The target is the major tail protein: MANPGPKMLNTANRRLDWVPTIANMKSPTAAELNAGVNLTCRVTVANYQFGITGTNIVTDPSPCDSIEAGAPGMDTLEAGFDMFRFKTTAQDIPWTTFTGKDIPGFLVERIGQVADGEDPADIPYAAADEVAIMDVLTLSPRTLSPATAGYEKFNQSFAPQAFEPRAIVAGP

The starting design is a minibinder: SLKEFLIERFGDKGEEAFPLLEGLILQLRRHPNIPEEYFRMAVERIAKHAGLSEEETKEILEVMMRIYREIKEEKARQ

Structure prediction before any mutation:
Amino acid sequence: MANPGPKMLNTANRRLDWVPTIANMKSPTAAELNAGVNLTCRVTVANYQFGITGTNIVTDPSPCDSIEAGAPGMDTLEAGFDMFRFKTTAQDIPWTTFTGKDIPGFLVERIGQVADGEDPADIPYAAADEVAIMDVLTLSPRTLSPATAGYEKFNQSFAPQAFEPRAIVAGP
Amino acid sequence: SLKEFLIERFGDKGEEAFPLLEGLILQLRRHPNIPEEYFRMAVERIAKHAGLSEEETKEILEVMMRIYREIKEEKARQ
């Protein structure tokens, strides 16, 4: 059997953006995505939640069945992150962006798709990129109590509205 | 219209900003409860992305906040 090639590392390999408007979730434009807020270096990896976390299995066995066969049902979506606070108002982009609940927008995640040696957070979205897009409403931002010495953070969670796991970016 | 205003006033920068600003207006129509502060910030970020100066951003913001108020009033009557 031929070697399938090298596996992809998950370290420093993602870009995450908050995007205020996307006309077509299946084919966002690069302009739409690049006009958003780059959250990649503004969230911690702890409690990073984005995407499908489970799928309900529906069963309805008959008296003739020897096993309880299932069919795929509804997906469970989650989106939420612990975000850093920053010292100046100009730097404190997450806090000035997420000011309360019921704000609509889109979370966009790109995994890989940059050249070796590039930081994914620094590389703009481009046509043909594959991204995951979640249409969301904000929940109330929640300041986190410090458990140990560290940086000030708040939790920003979202109510999922729709999810496109494999959208292809249109130019530009 | 907004498109004509943006292009006449700001040229290529206005042309770049228009589809993003129009998208934001459509989001407001779908979600009338968007807070004023968030809408203002979103307009400012779109203008900055398109390369508009602080003064040019203030001009766009005046127009966009008039549209915001009009949509909020229109939806409140429905």
């Amino acid at each position: 059997m031929a070697n399938p090639g090298p596996k992809m590392l998950n370290t420093a390999n993602r870009r995450l953006d908050w995007v205020p408007t996307i006309a077509n979730m299946k084919s966002p434009t690069a302009a739409e995505l690049n006009a958003g807020v780059n959250l990649t270096c503004r969230v911690t990896v702890a409690n990073y939640q984005f995407g499908i976390t489970g799928t309900n299995i529906v069963t309805d066995p008959s008296p003739c069945d020897s096993i309880e066969a299932g069919a795929p049902g509804m997906d469970t979506l989650e989106a939420g992150f612990d975000m850093f606070r920053f010292k100046t108002t100009a730097q404190d982009i997450p806090w000035t962006t997420f000011t309360g609940k019921d704000i609509p927008g889109f979370l966009v995640e790109r995994i890989g798709q940059v050249a070796d040696g590039e930081d994914p957070a620094d590389i703009p979205y481009a046509a043909a990129d594959e991204v995951a897009i979640m249409d969301v409403l904000t929940l109330s931002p929640r300041t986190l109590s410090p458990a140990t010495a560290g940086y000030e953070k708040f939790n920003q969670s979202f109510a999922p509205q729709a999810f496109e796991p494999r959208a292809i970016v249109a130019g530009p | 219209s907004l498109k004509e205003f943006l292009i006449e006033r700001f040229g290529d920068k206005g042309e770049e900003a228009f589809p993003l600003l129009e998208g934001l207006i459509l989001q407001l129509r779908r979600h009338p409860n968007i807070p004023e502060e968030y809408f203002r910030m979103a307009v400012e970020r779109i203008a900055k992305h398109a390369g508009l100066s602080e003064e040019e951003t203030k001009e766009i913001l005046e127009v966009m906040m008039r549209i915001y108020r009009e949509i909020k009033e229109e939806k409140a009557r429905q």

All structures and changes in binding described here come from computation, and none has been measured.

## Step 1: G23A

The substitution G23A is strongly disfavored by the calculation. In the binder's second helix, G23 makes a backbone hydrogen bond to T21 on a target loop. With alanine, the complex can no longer be modelled reliably. Glycine lets a helix approach its partner very closely, so even one added methyl group may crowd this contact.

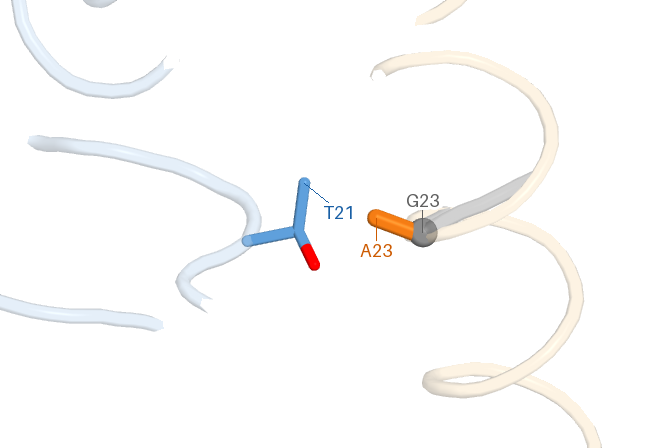
G23A laid onto the earlier pose near target T21, with the old side chain gray, the new one orange and target residues blue. Dashes in these pictures mark polar contacts in a single prediction; the description keeps to bonds found in a majority of the models.

## Step 2: E37H

The calculation disfavors E37H. Binder E37, in the third helix, has no lasting contact with the target, yet the histidine variant has no dependable placement. The contacts do not explain this result, and the starting design remains the running best.

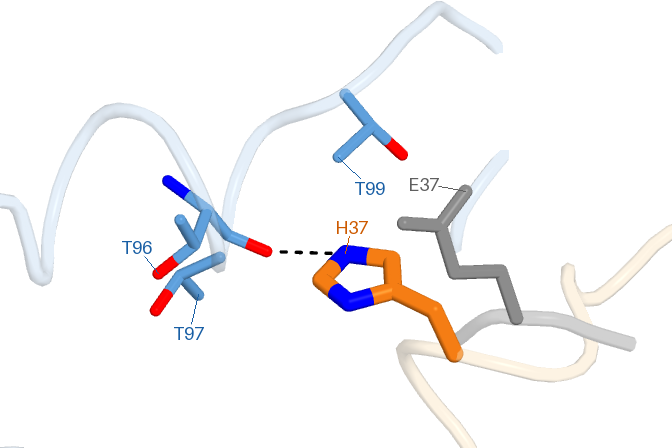
E37H with target T96, T97 and T99.

## Step 3: L20I and L24H

Together, L20I and L24H are heavily disfavored. Both lie in the binder's second helix, where L20 rests against target E32 and A35, and L24 grazes target P20 and T21. The variant's binding mode is uncertain. Isoleucine branches closer to the backbone than leucine, and histidine brings polarity to a hydrophobic position, so either could disturb the fit.

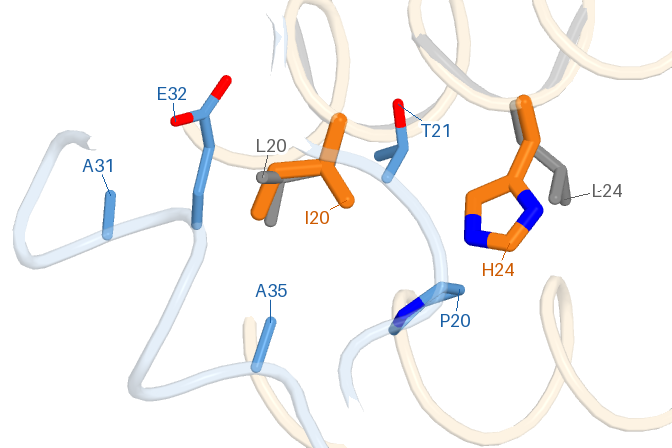
L20I and L24H laid onto the earlier pose, near target P20, T21, A31, E32 and A35.

## Step 4: F5W and H49Y

The pair F5W and H49Y is strongly favored by the calculation. Position 5, in the binder's first helix, makes no consistent target contact with either ring. In the third helix, H49 lies against target N34 and A35 and hydrogen bonds to the N34 backbone. Y49 gives up that bond but keeps both packing partners and adds target A31.

Alanines leave a shallow, nonpolar surface on the target helix, which a larger ring may cover better. W5 could also help through the binder's own fold, so neither substitution can take sole credit. Both are carried forward in the new running best.

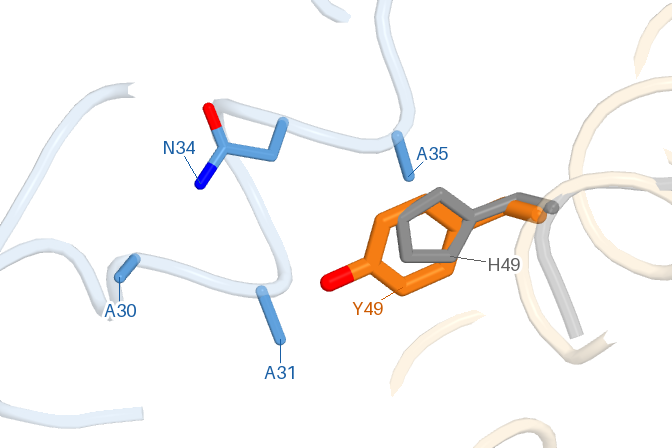
H49Y with target A30, A31, N34 and A35.

## Step 5: G23I and Y38M

Combining G23I with Y38M is sharply disfavored. Binder G23 supplies the backbone bond to target T21, while Y38, in the third helix, hydrogen bonds to target W18 and leans on I103. No reliable arrangement emerges for the variant. Isoleucine adds bulk where even alanine fares badly, and methionine has neither tyrosine's ring nor its hydroxyl. Either could account for the loss.

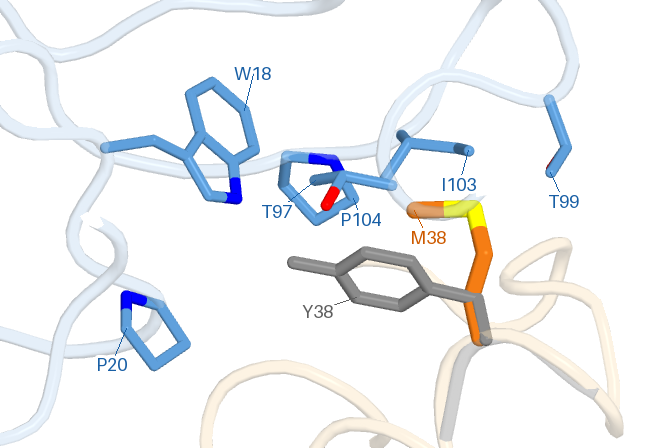
Y38M laid onto the earlier pose, near target W18, P20, I103 and P104.

## Step 6: P35F

P35F is disfavored by a wide margin. P35 sits in the loop between the binder's second and third helices and touches I103 on a target strand. With phenylalanine, the docking becomes uncertain. Proline both restrains the backbone and offers a compact nonpolar surface, so the replacement may loosen the loop or be too large for the contact.

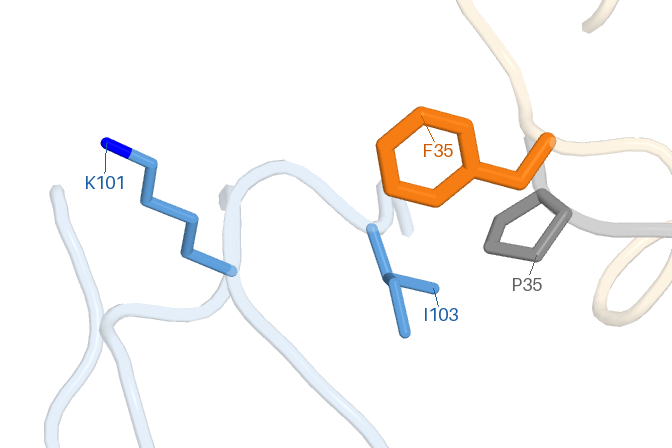
P35F with target K101 and I103.

## Step 7: M41Y

The calculation strongly disfavors M41Y. From the binder's third helix, M41 lies against T97 on a target helix, whereas the tyrosine variant cannot be placed with confidence. Methionine is slender and can bend around a neighbor. A broad, rigid ring probably has more trouble fitting the same space.

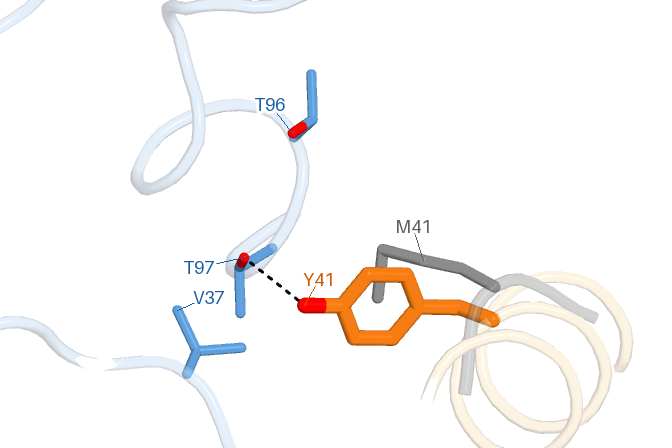
M41Y with target V37, T96 and T97.

## Step 8: R30N and Y49A

R30N with Y49A is markedly disfavored. R30, in the binder's second helix, has no persistent target partner in the running best, while Y49 covers target A31, N34 and A35. The variant lacks a trustworthy model of the complex. Removing the ring is a plausible cause, since alanine cannot span that patch, but R30N may contribute too.

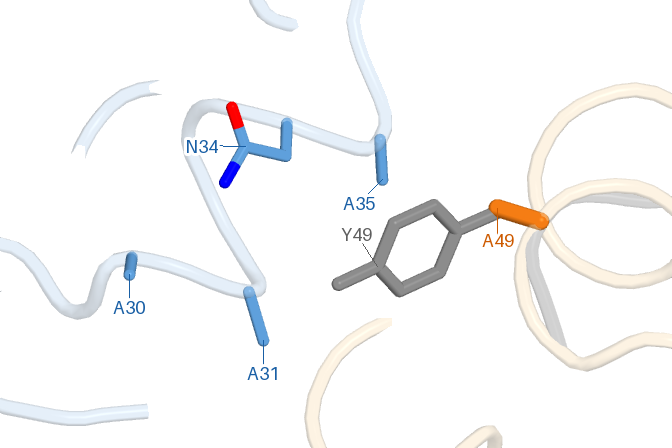
Y49A laid onto the earlier pose, near target A30, A31, N34 and A35.

## Step 9: Y38I and Y49I

The double substitution Y38I and Y49I is heavily disfavored by the calculation. It removes both tyrosines of the binder's third helix, one contacting target W18 and I103, the other target A31, N34 and A35. How the variant would sit is unresolved. Isoleucine is hydrophobic, but it is shorter, lacks a flat face and cannot hydrogen bond through its side chain. Hydrophobicity alone seems insufficient at one or both sites.

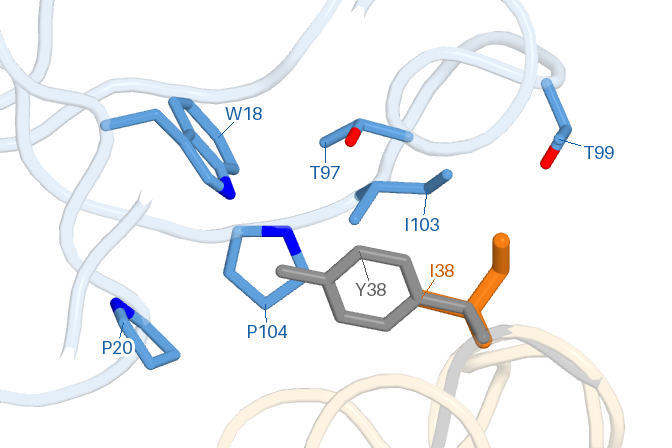
Y38I laid onto the earlier pose, near target W18, P20, I103 and P104.

## Step 10: L24R and R30M

Introducing L24R and R30M is strongly disfavored. Binder L24 only brushes target P20 and T21, and R30 has no stable contact, yet changing both leaves the binding mode in doubt. Lost contacts explain little here. A charge at position 24 might upset local hydrophobic packing, although its effect cannot be separated from removing the charge at position 30.

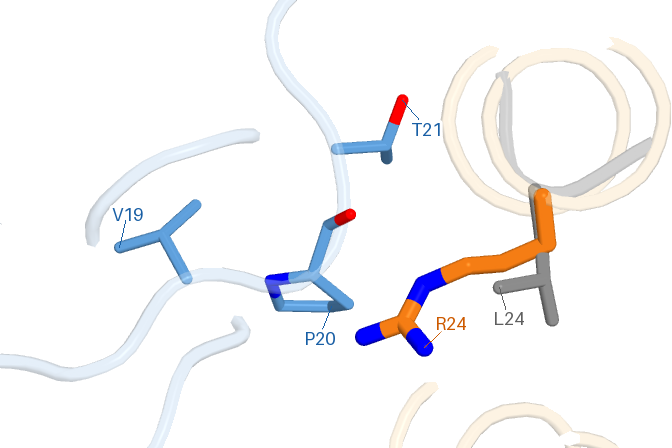
L24R laid onto the earlier pose, near target V19, P20 and T21.

## Step 11: Q27R

For Q27R, the result is again strongly disfavored. Q27, in the binder's second helix, hydrogen bonds to the backbone of target P20 and rests on T21. The arginine variant finds no convincing position on the target. Arginine can also donate hydrogen bonds, but it is longer and charged, so it may not suit a short approach to this loop.

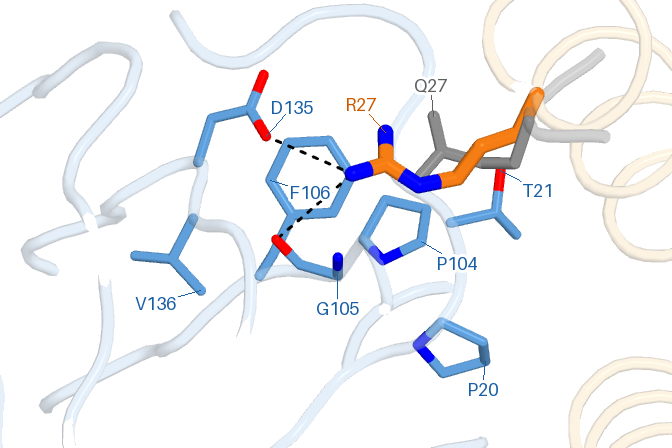
Q27R with target P20, T21, P104, F106 and D135.

## Step 12: L24V

The calculation disfavors L24V by a large margin. Despite leucine's marginal contact with target P20 and T21, valine leaves the complex poorly defined. This step isolates binder position 24 and shows that a nonpolar replacement can also be costly. Leucine's shape may support the binder's own packing, which would be consistent with the histidine and arginine variants as well.

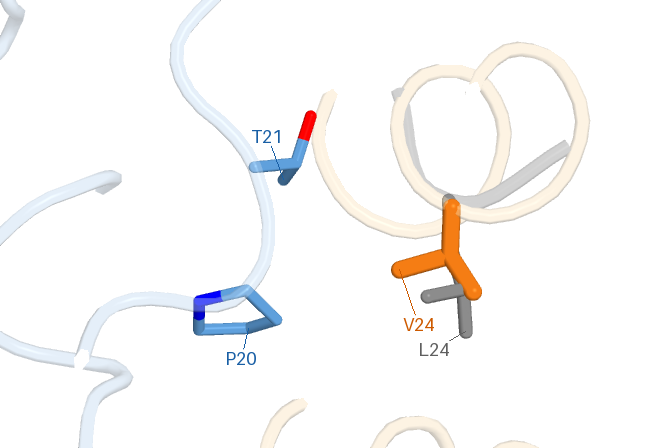
L24V with target P20 and T21.

## Step 13: Y38F and R45K

Y38F paired with R45K is sharply disfavored. Binder Y38 bonds to target W18 and touches I103, while R45, also in the third helix, lies along target V37 and hydrogen bonds to T97. The variant yields no dependable complex. Phenylalanine keeps the ring without the hydroxyl, and lysine keeps the charge without arginine's flat guanidinium group. Precise hydrogen bonding may therefore matter at either position or both.

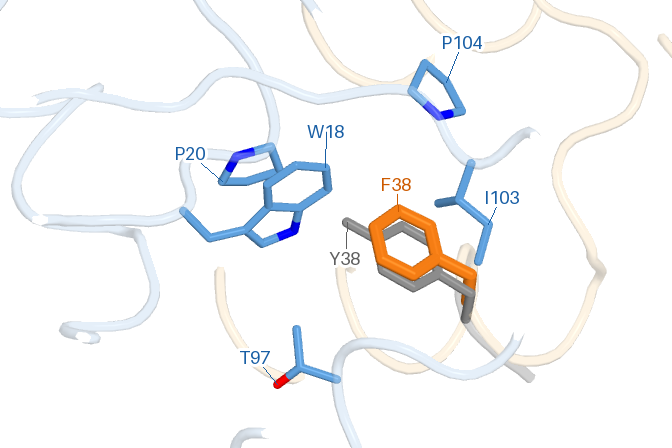
Y38F with target W18, P20, T97, I103 and P104.

## Step 14: L20T and H31Y

The combination of L20T and H31Y is strongly disfavored by the calculation. Binder T20 still touches target E32, as L20 does in the running best. In the loop after the binder's second helix, H31 contacts target P104, and Y31 reaches both P104 and L137.

However, the binder shifts on the target, and both M41's packing against target T97 and R45's hydrogen bond to it disappear. A contact gained locally can come with losses elsewhere. This step alone cannot say which substitution moves the binder.

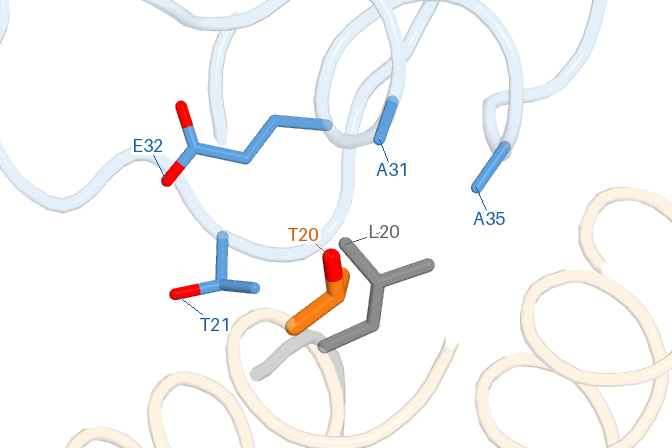
L20T with target T21, A31, E32 and A35.

## Step 15: I34D and R45A

The calculation heavily disfavors I34D with R45A. In the binder's loop, I34 sits against target P104, and R45 engages target V37 and T97. Once both change, no placement is reliable. Aspartate puts a charge beside a nonpolar proline ring, and alanine removes arginine's reach and hydrogen bonding. Either is a plausible cause.

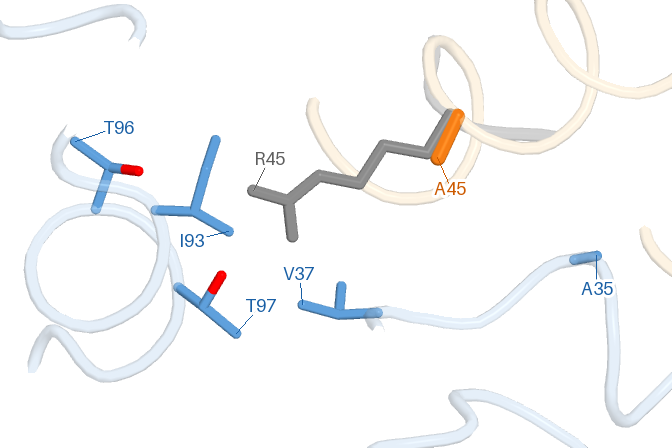
R45A laid onto the earlier pose, near target A35, V37, I93, T96 and T97.

## Step 16: H31Y

On its own, H31Y is favored by the calculation. Binder Y31 keeps histidine's contact with target P104 and adds L137, probably because the larger ring bridges these two nonpolar strand residues. The contacts of M41 and R45 with target T97 survive, which suggests that the loss in step 14 comes from L20T, alone or in combination with Y31. This variant becomes the running best.

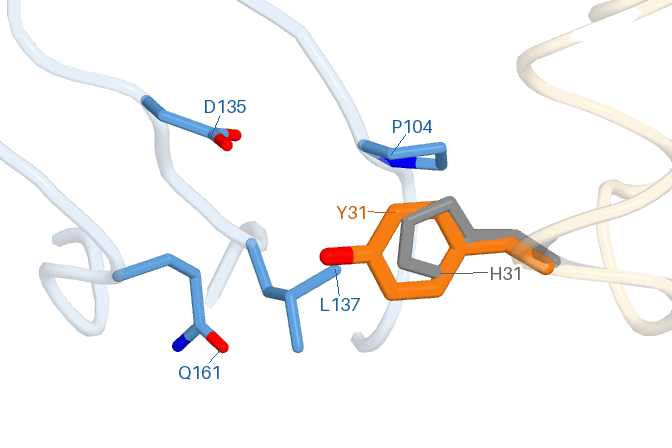
H31Y with target P104, D135, L137 and Q161.

## What the target wants

The best design overall carries F5W, H31Y and H49Y, and the calculation strongly favors it over the start. Its sequence is: SLKEWLIERFGDKGEEAFPLLEGLILQLRRYPNIPEEYFRMAVERIAKYAGLSEEETKEILEVMMRIYREIKEEKARQ

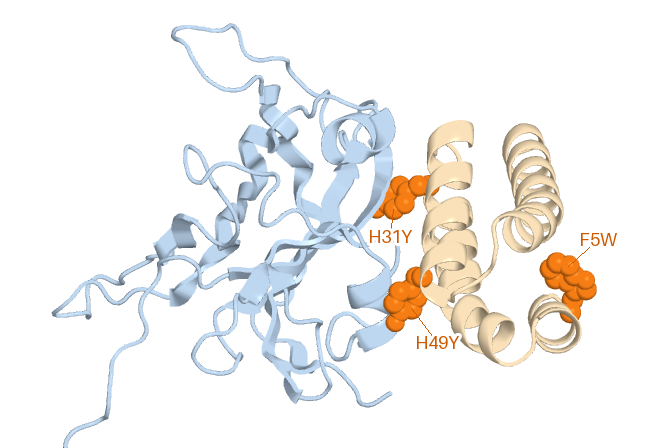
The whole final complex, with the target pale blue, the binder pale orange and the side chains that differ from the start as orange spheres.

In this confidently modelled interface, the predictions favor aromatic rings over two largely nonpolar patches. Binder Y49 covers target A31, N34 and A35, and binder Y31 spans target P104 and L137. The evidence is more direct for Y31, since Y49 arrives together with W5.

Near the target's P20 and T21 loop, the predictions favor keeping glycine at binder position 23 for close backbone approach, leucine at 24 and glutamine at 27, although Q27 is not a steady contact in the final model. Binder L20 rests on target E32, and R30 now forms a salt bridge with target D135.

Elsewhere they favor compact nonpolar I34 and P35 against target P104 and I103, and flexible M41 against target T97. Binder Y38 and R45 combine packing with hydrogen bonds to target W18 and T97, respectively. I34, Y38 and R45 are only changed in pairs of substitutions, so their individual importance is less certain.

The predictions argue against added bulk at binder positions 23, 35 and 41, arginine at 27, histidine at 37, valine at 24 and probably threonine at 20. On this target, a larger ring appears useful where it reaches more nonpolar surface while leaving the existing close contacts in place.